Biochemist: A site that mixes greasy side chains with charged ones asks a binder to bury the first kind without stranding the second. Our target, a Chloroflexota VapC family toxin from a type II toxin-antitoxin system, poses that problem.

Target: MTEIPARVIDASVAGAIVFREPRRPEALSLVRRVRIFAPNLLPYELVSIARTKTVREPDTAADVALFLSTALDEIDVILVPVDFSETLRLALETGLSTYDASYLFVSLMLDAPLVTFDNRLKQAHDALA

Starting minibinder: MTEAERERRKLEAVFEALKERPHRILADLQEKHGLDPAFVARGQRKMNALIDRRLRRALAKLR

Backbone model:
């Protein structure tokens, strides 16, 4: 008897799903039949990604806005607050930004694998796990 | 009590207090989302182990 597997996702994985990026099939495969967690920061990072895509390709602005507007409906994610002191400590130990360290904090606190396409974040997680 | 003993007790108290918020976050998630008590307990033990390891490193520097 086992509980449903838990996974933590970051903006690289969430963004691939939400904005229909080439790695969307891989991202969907990685979060199939799991319970998905992310820090409260995740929606704000998705807005930032949307801004970047719109600036780079203005003709896609309507599609990007539509995908962003339904992002949390599409990804059934539990948003988690972070402990600021532990997140700071993780950032200092790993050299990650404090924003990236928030994903690491949630993964470590839940003892749940971190799903990311960002190699630096993945390596930091694997070194601590 | 010596100065070294006072500093050790201060570090122990500080690091123990650092456990409170991660434990509260996990407890709130359990209540809000109905998470399995075993899953929550595992997370709490993980956070305790991480914080205790940092305490041991800090104490080693006191010599």
């Amino acid at each position: 008897m086992t509980e449903i597997p838990a996974r933590v996702i970051d903006a690289s994985v969430a963004g691939a799903i939400v904005f229909r990026e080439p790695r969307r099939p891989e991202a969907l495969s990685l979060v199939r039949r799991v319970r998905i967690f992310a820090p409260n920061l995740l929606p704000y990072e998705l807005v930032s990604i949307a801004r970047t895509k719109t600036v780079r390709e203005p003709d896609t602005a309507a599609d990007v806005a539509l995908f962003l507007s339904t992002a949390l409906d599409e990804i059934d994610v539990i948003l988690v607050p972070v402990d600021f002191s532990e997140t700071l400590r993780l950032a200092l130990e790993t050299g990650l930004s404090t924003y990236d360290a928030s994903y690491l904090f949630v993964s470590l606190m839940l003892d749940a694998p971190l799903v990311t396409f960002d190699n630096r974040l993945k390596q930091a997680h694997d070194a601590l796990a | 009590m010596t100065e070294a003993e006072r500093e050790r007790r201060k570090l122990e108290a500080v690091f123990e207090a650092l456990k409170e918020r991660p434990h509260r976050i996990l407890a709130d998630l359990q209540e809000k989302h109905g998470l399995d008590p075993a899953f929550v307990a595992r997370g709490q033990r993980k956070m305790n182990a991480l914080i205790d390891r940092r305490l041991r490193r800090a104490l080693a520097k006191l010599r």

How do they meet?

Structural biologist: Every structure and every shift in binding here comes from computation, not measurement. The binder has two helices. From the first, Ile25 rests on a target patch that includes Pro81, Val82, Phe105 and Met109. From the second, Phe39 covers target Ala6, Phe37 and Leu110, Arg42 pairs with target Asp111, and Arg54 with target Glu86 and Glu93.

Biochemist: What does the first step, Arg21Pro/Leu29Phe/Asp36Asn/Arg57Lys, do for the binder?

Structural biologist: Predicted affinity falls steeply from the start. Arg21 originally touches target Asp83, and Leu29 target Val80, but the variant has no reliable placement. Proline may disrupt the first helix, though four simultaneous mutations prevent assigning blame.

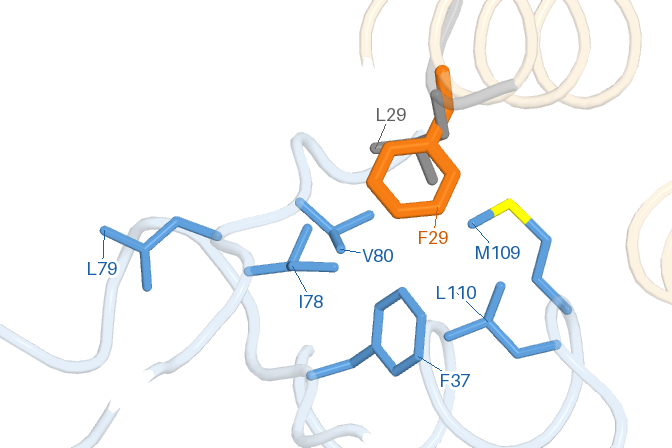
Leu29Phe is overlaid on the earlier pose near target Phe37 and Val80, with the old side chain gray, the new orange and target residues blue. The close-ups each come from a single predicted structure, whose polar contacts are dashed; a bond that most other predictions lack is treated as absent in the text.

Biochemist: And Arg21Glu/Pro22Ala/Leu29Val/Arg54Met?

Structural biologist: It scores far below the start, and its position is uncertain. Methionine cannot keep Arg54's salt bridges, and Glu21 would bring negative charge toward target Asp83, so electrostatics is a plausible cause.

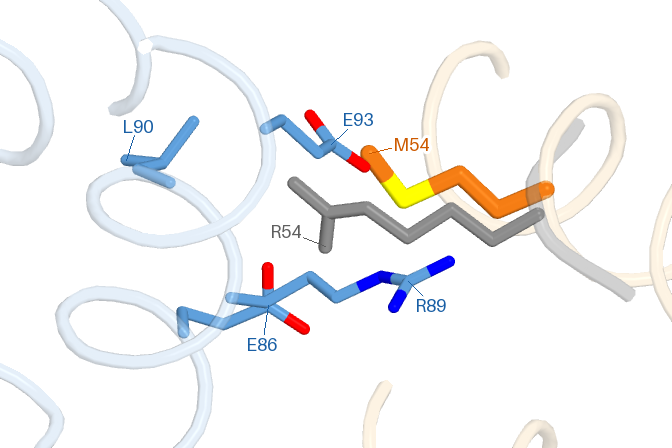
Arg54Met is overlaid on the earlier pose beside target Glu86, Arg89 and Glu93.

Biochemist: What about Ile25Thr/Leu35Met/Met47Gln?

Structural biologist: That is a much poorer predicted binder. The original residues all make nonpolar contacts: Ile25 and Met47 with target Met109, Leu35 with target Phe37. Without a dependable model of the variant, I cannot say which change matters.

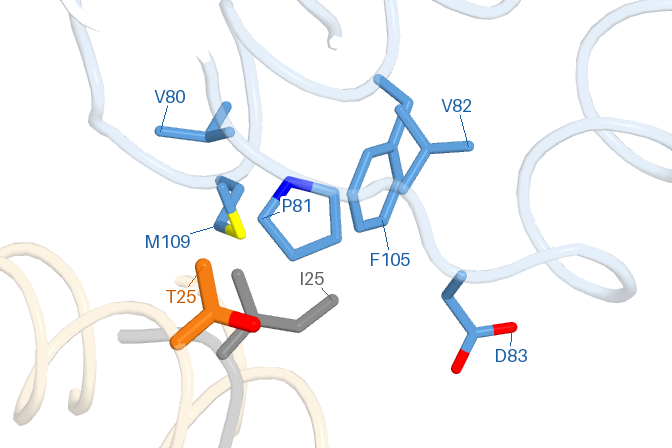
Ile25Thr is shown with target Pro81, Phe105 and Met109.

Biochemist: How does Ile25Arg/Phe39Met/Lys46Arg/Ile51Val fare?

Structural biologist: The modelled interface deteriorates badly. Arg25 keeps target Pro81 and Met109 but misses Val82, Asp83 and Phe105, and Val51 loses target Glu86. Met39 keeps phenylalanine's partners, and Arg46 adds a salt bridge to target Asp111. Placing a charge on the greasy patch may outweigh that gain.

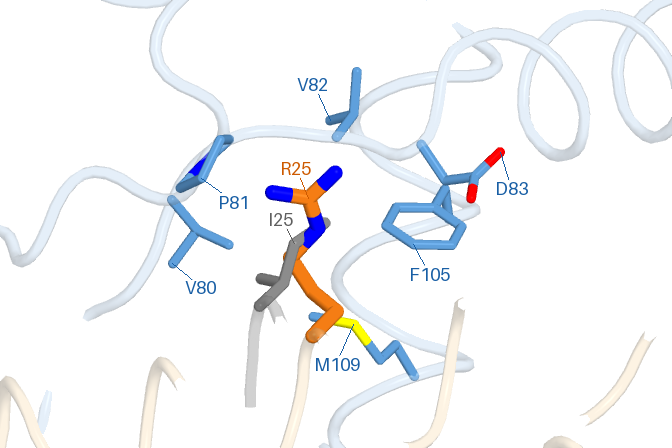
Ile25Arg appears with target Pro81, Val82, Phe105 and Met109.

Biochemist: And Leu18Phe/Arg42Glu/Ile51Trp?

Structural biologist: It is predicted to be very harmful, leaving no trustworthy arrangement. Glu42 reverses the charge that pairs with target Asp111, and the two large aromatics might crowd the area around target Glu86.

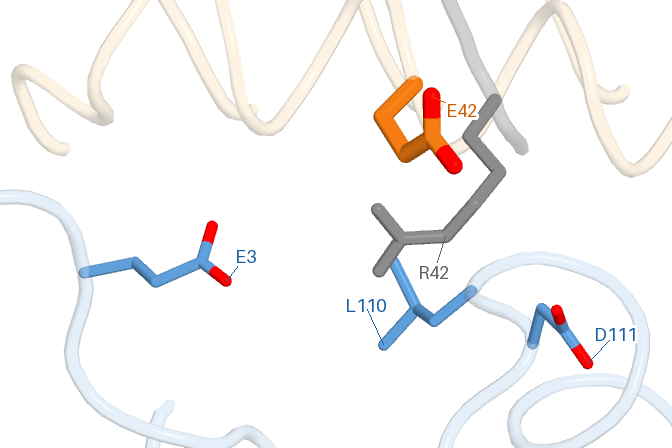
Arg42Glu is drawn with target Glu3, Leu110 and Asp111.

Biochemist: What happens with Ile25Lys/Leu26Tyr/Phe39Leu/Ile51Arg?

Structural biologist: Predicted affinity falls sharply, so the start remains the best design so far. Ile25 and Leu26 normally share target Met109. The new contacts are unresolved, but lysine would probably be costly to bury there.

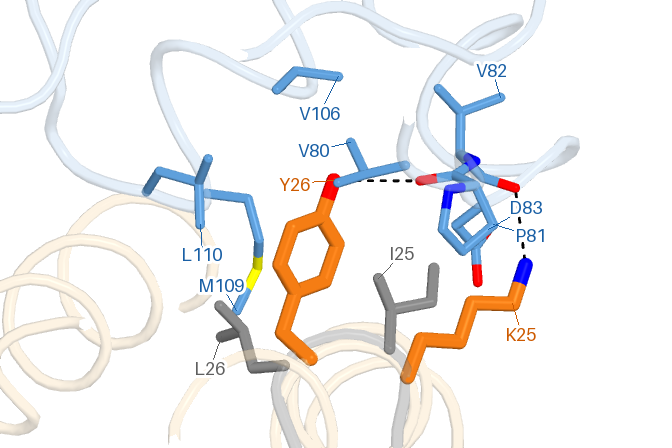
Ile25Lys and Leu26Tyr are shown near target Val80, Val106 and Met109.

Biochemist: What about Val14Ser/Pro22Val/Ile25Thr?

Structural biologist: The modelled interface improves, and all three mutations carry forward. Position 22 moves from target Asp83 to Met109, a good partner for valine. Thr25 keeps only target Pro81 and Met109, and Ser14 has no steady partner. Elsewhere, Leu18 gains target Asp83 and Glu86, and Arg21 hydrogen-bonds to target Ser85, while the second helix gives up some packing. Replacing proline may let the first helix settle differently. Ile25Thr also appears in an earlier losing set, so its companions seem to matter.

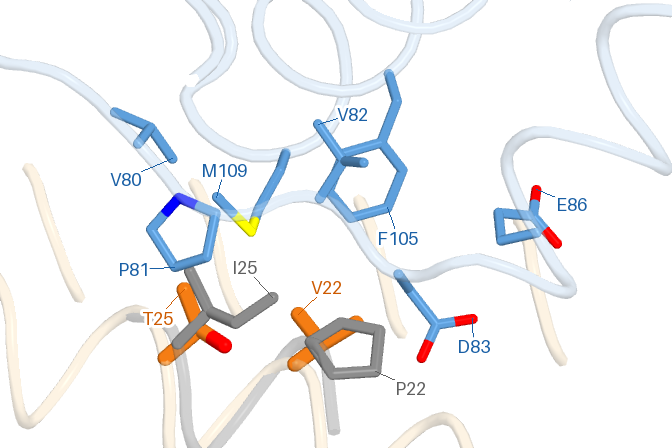
Ile25Thr and Pro22Val appear with target Pro81, Asp83 and Met109.

Biochemist: On that background, what does Lys10Arg/Phe39Met/Gly43Asn/Arg57Glu do?

Structural biologist: It scores below the best design so far. Asn43 hydrogen-bonds to the backbone of target Leu110, but Met39 leaves the nonpolar patch that phenylalanine covers and only grazes target Glu3. Arg10 and Glu57 have no lasting partners. The lost packing may cost more than the new bond returns.

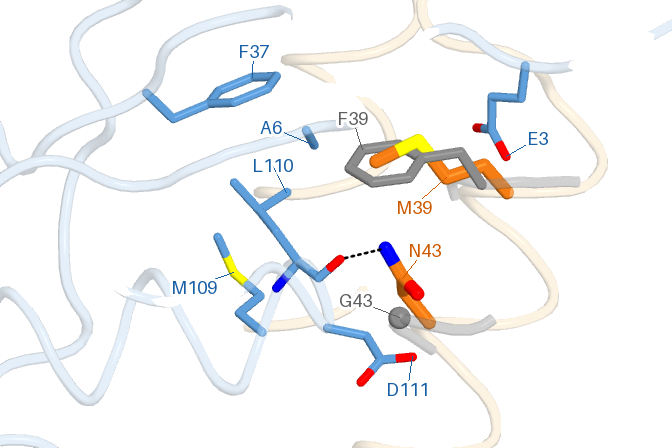
Phe39Met and Gly43Asn are drawn with target Glu3, Phe37 and Leu110.

Biochemist: And Phe39Arg/Arg45Lys/Lys46Arg/Arg57Ala?

Structural biologist: It is a poorer predicted binder. Arg39 loses target Phe37 but pairs with target Glu3 and bonds to the backbone of Leu110 and Asp111. Arg46 pairs with target Asp111, while Lys45 and Ala57 stay unengaged. New polar contacts need not help, since their atoms must first shed water.

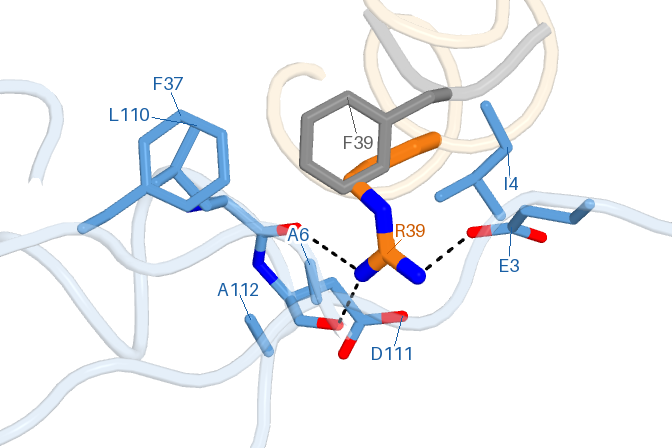
Phe39Arg is shown among target Glu3, Phe37, Leu110 and Asp111.

Biochemist: How about Thr25Arg/Asp36Asn/Arg54Glu?

Structural biologist: Predicted affinity falls a long way, with no credible bound position. Asn36 removes a charge near target Glu3, but Glu54 would face the target's acidic Glu86 and Glu93, and Arg25 would bring charge to the greasy patch. Either could be responsible.

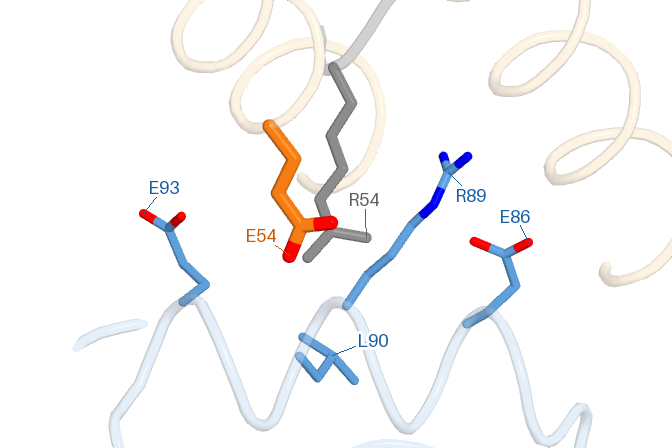
Arg54Glu appears beside target Glu86, Arg89 and Glu93.

Biochemist: What comes of Phe15Leu/Arg21Ile/Phe39Met/Arg42Lys?

Structural biologist: The modelled interface deteriorates severely. Leu15 loses phenylalanine's contact with target Arg89, and Ile21 gives up the salt bridge to target Asp83 and the hydrogen bond to Ser85. Met39 and Lys42 retain their partners, so I suspect the first-helix losses.

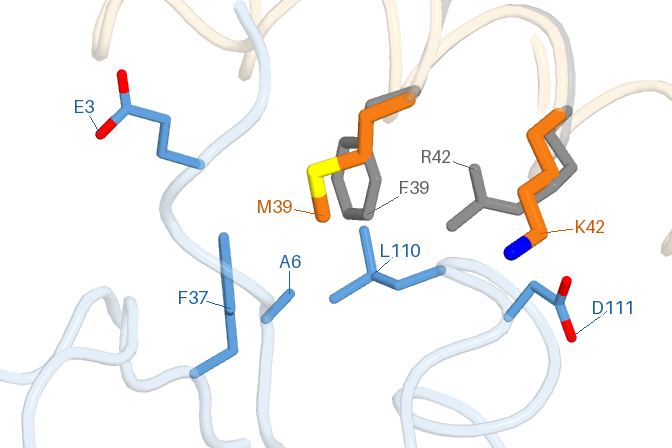
Phe39Met and Arg42Lys are shown with target Phe37, Leu110 and Asp111.

Biochemist: And the step Glu16Gly/Phe39Val/Lys46Arg/Arg54Lys?

Structural biologist: It scores far below the best design so far and cannot be placed reliably. Glycine may loosen the first helix, valine offers less surface than phenylalanine, and lysine may not span target Glu86 and Glu93 as arginine does.

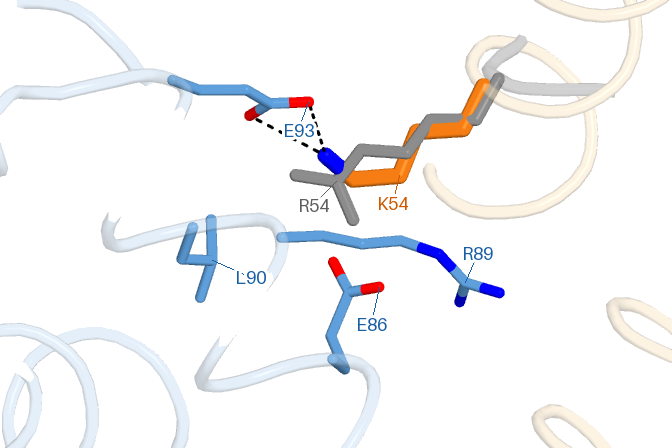
Arg54Lys is drawn with target Glu86, Arg89 and Glu93.

Biochemist: What does Leu26Trp/Asp36His/Met47Arg do?

Structural biologist: It is predicted to be harmful. Trp26 trades target Met109 for Phe37 and Leu110, Arg47 keeps target Met109 but loses Leu108, and His36 has no steady partner. Despite some gains along the second helix, Arg21 loses its bond to target Ser85 and Arg42 its bridge to target Asp111. The larger side chains may shift the binder.

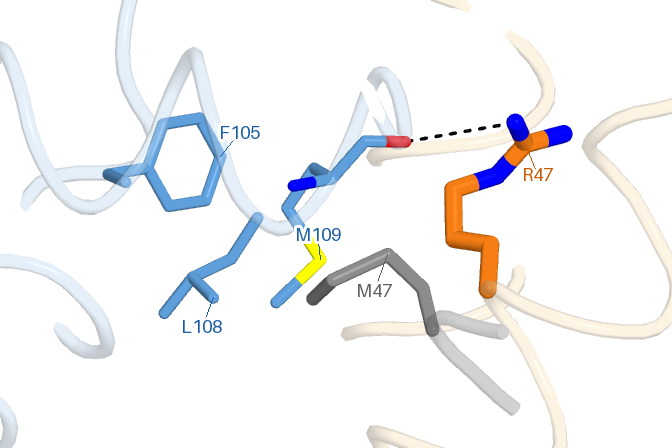
Met47Arg appears with target Phe105, Leu108 and Met109.

Biochemist: And Arg21Lys/Leu26Trp/Phe39Asn?

Structural biologist: It is a far poorer predicted binder, with an unsettled orientation. Asparagine seems ill suited to Phe39's nonpolar neighbors, and lysine may not engage both target Asp83 and Ser85 as Arg21 does.

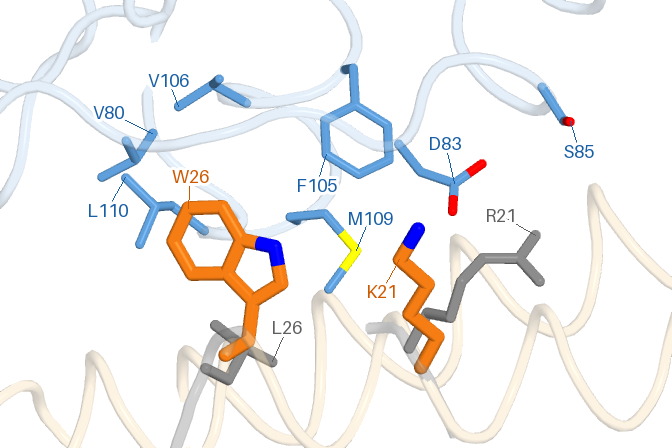
Leu26Trp and Arg21Lys are shown with target Asp83, Ser85 and Met109.

Biochemist: How does Thr25Phe/Phe39Tyr/Arg54Asn/Arg57Tyr fare?

Structural biologist: Predicted affinity falls heavily, and the new contacts cannot be trusted. Short, neutral Asn54 cannot form salt bridges with target Glu86 and Glu93, and Phe25 might be too bulky beside target Pro81.

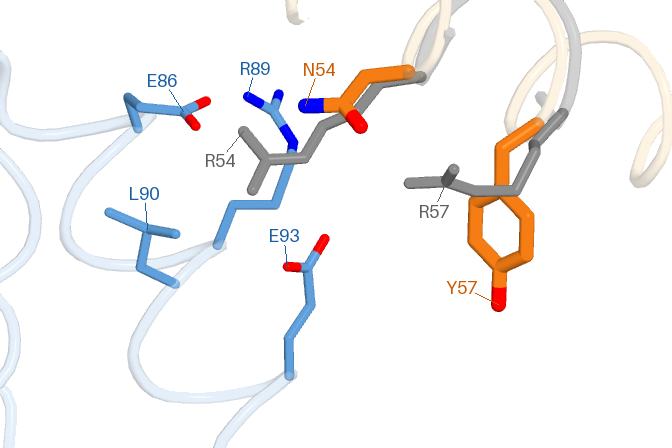
Arg54Asn and Arg57Tyr are overlaid on the earlier pose near target Glu86, Arg89 and Glu93.

Biochemist: What about Arg21His/Ala27Leu/Leu50Met?

Structural biologist: The modelled interface deteriorates greatly. His21 still touches target Asp83, but lacks arginine's salt bridge there and its hydrogen bond to target Ser85. Neither Leu27 nor Met50 holds onto the target. Losing those polar bonds without replacement may explain the result.

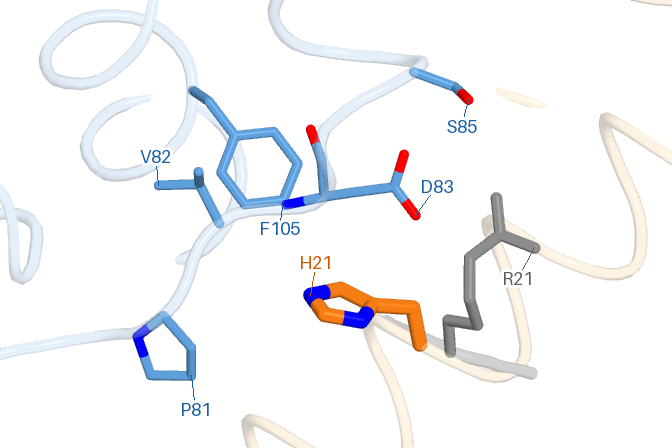
Arg21His is drawn with target Pro81, Asp83 and Ser85.

Biochemist: And Phe15Tyr/Arg21His/Gly43Asn/Lys46Arg?

Structural biologist: Predicted affinity rises, and all four mutations join the best design so far. Here His21 hydrogen-bonds to the backbone of target Pro81 and Asp83 and nestles against Val82 and Phe105. Tyr15 keeps its ring against target Arg89 and adds a hydrogen bond to it, as does Ser14. Asn43 touches target Leu110, and Arg46 bonds to the backbone of target Leu108 and Met109.

Meanwhile, Leu18 reaches target Phe105 and Leu29 target Phe37, as Phe39 releases target Ala6 and Phe37, and Arg42 its bridge to target Asp111. His21, Asn43 and Arg46 each occur in losing sets too, so the credit belongs to the combination.

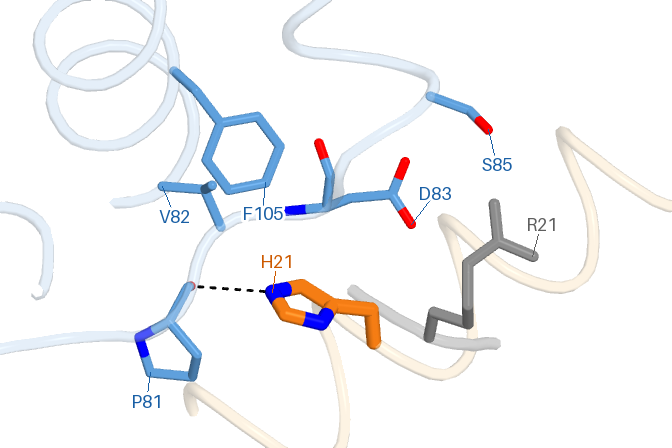
Arg21His appears with target Pro81, Val82, Asp83 and Phe105.

Biochemist: From there, what does Leu18Lys/Leu35Glu/Asp36Gly/Arg46Met do?

Structural biologist: It is predicted to be strongly harmful, with no convincing complex. Charges replace the leucines lying on target Phe105 and Phe37, and methionine's side chain cannot donate Arg46's hydrogen bonds. Any of these could contribute.

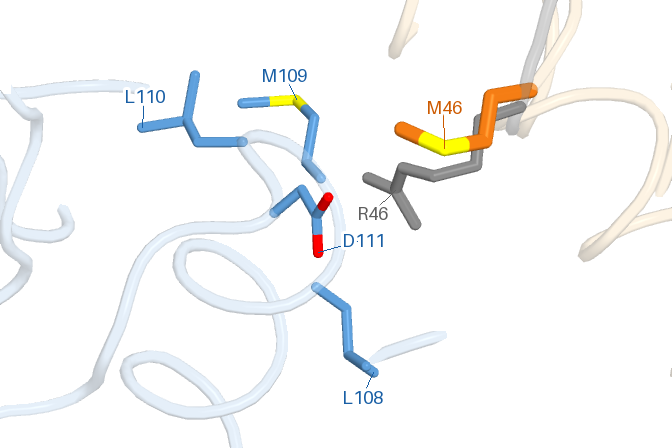
Arg46Met is overlaid on the earlier pose near target Leu108, Met109 and Asp111.

Biochemist: And Ala17Asn/His33Tyr/Phe39Arg/Met47Tyr?

Structural biologist: It scores far below the best design so far. Positions 17 and 33 keep their contacts, and Tyr47 adds target Leu108. Arg39 pairs with target Glu3, and both it and Asn43 exchange packing against target Leu110 for bonds to its backbone. Tyr15 loses its hydrogen bond to target Arg89. These changes do not clearly explain so large a drop.

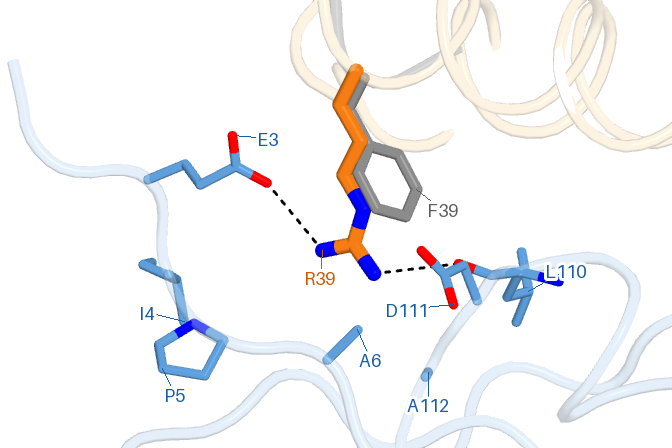
Phe39Arg is shown with target Glu3, Ala6 and Leu110.

Biochemist: Which design comes out on top?

Structural biologist: The one carrying Val14Ser/Phe15Tyr/Arg21His/Pro22Val/Ile25Thr/Gly43Asn/Lys46Arg. It is a far better predicted binder than the start, with a confidently modelled interface.

Its sequence: MTEAERERRKLEASYEALKEHVHRTLADLQEKHGLDPAFVARNQRRMNALIDRRLRRALAKLR

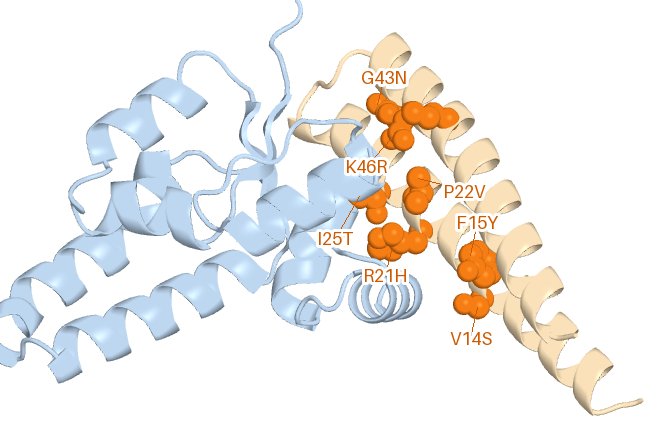
The final complex shows the target in pale blue and the binder in pale orange, with side chains that differ from the start as orange spheres.

Biochemist: So what does this target want from a binder?

Structural biologist: The predictions favor a mostly nonpolar center: Leu18 on target Phe105; Val22, Thr25 and Met47 around target Met109; Leu29 and Leu35 on target Phe37; and Phe39 on target Leu110. Around it they favor well-placed hydrogen bonds, from His21 and Arg46 to the target's backbone and from Ser14 and Tyr15 to target Arg89, with Arg54 spanning target Glu86 and Glu93.

Because the mutations come in groups, single-position lessons remain inferences. Still, every set that replaces Phe39 or Arg54 scores lower. The predictions also argue against charges at binder positions 18, 25 and 35, acids facing the target's acids, proline or glycine within the first helix, and giving up nonpolar packing for extra salt bridges.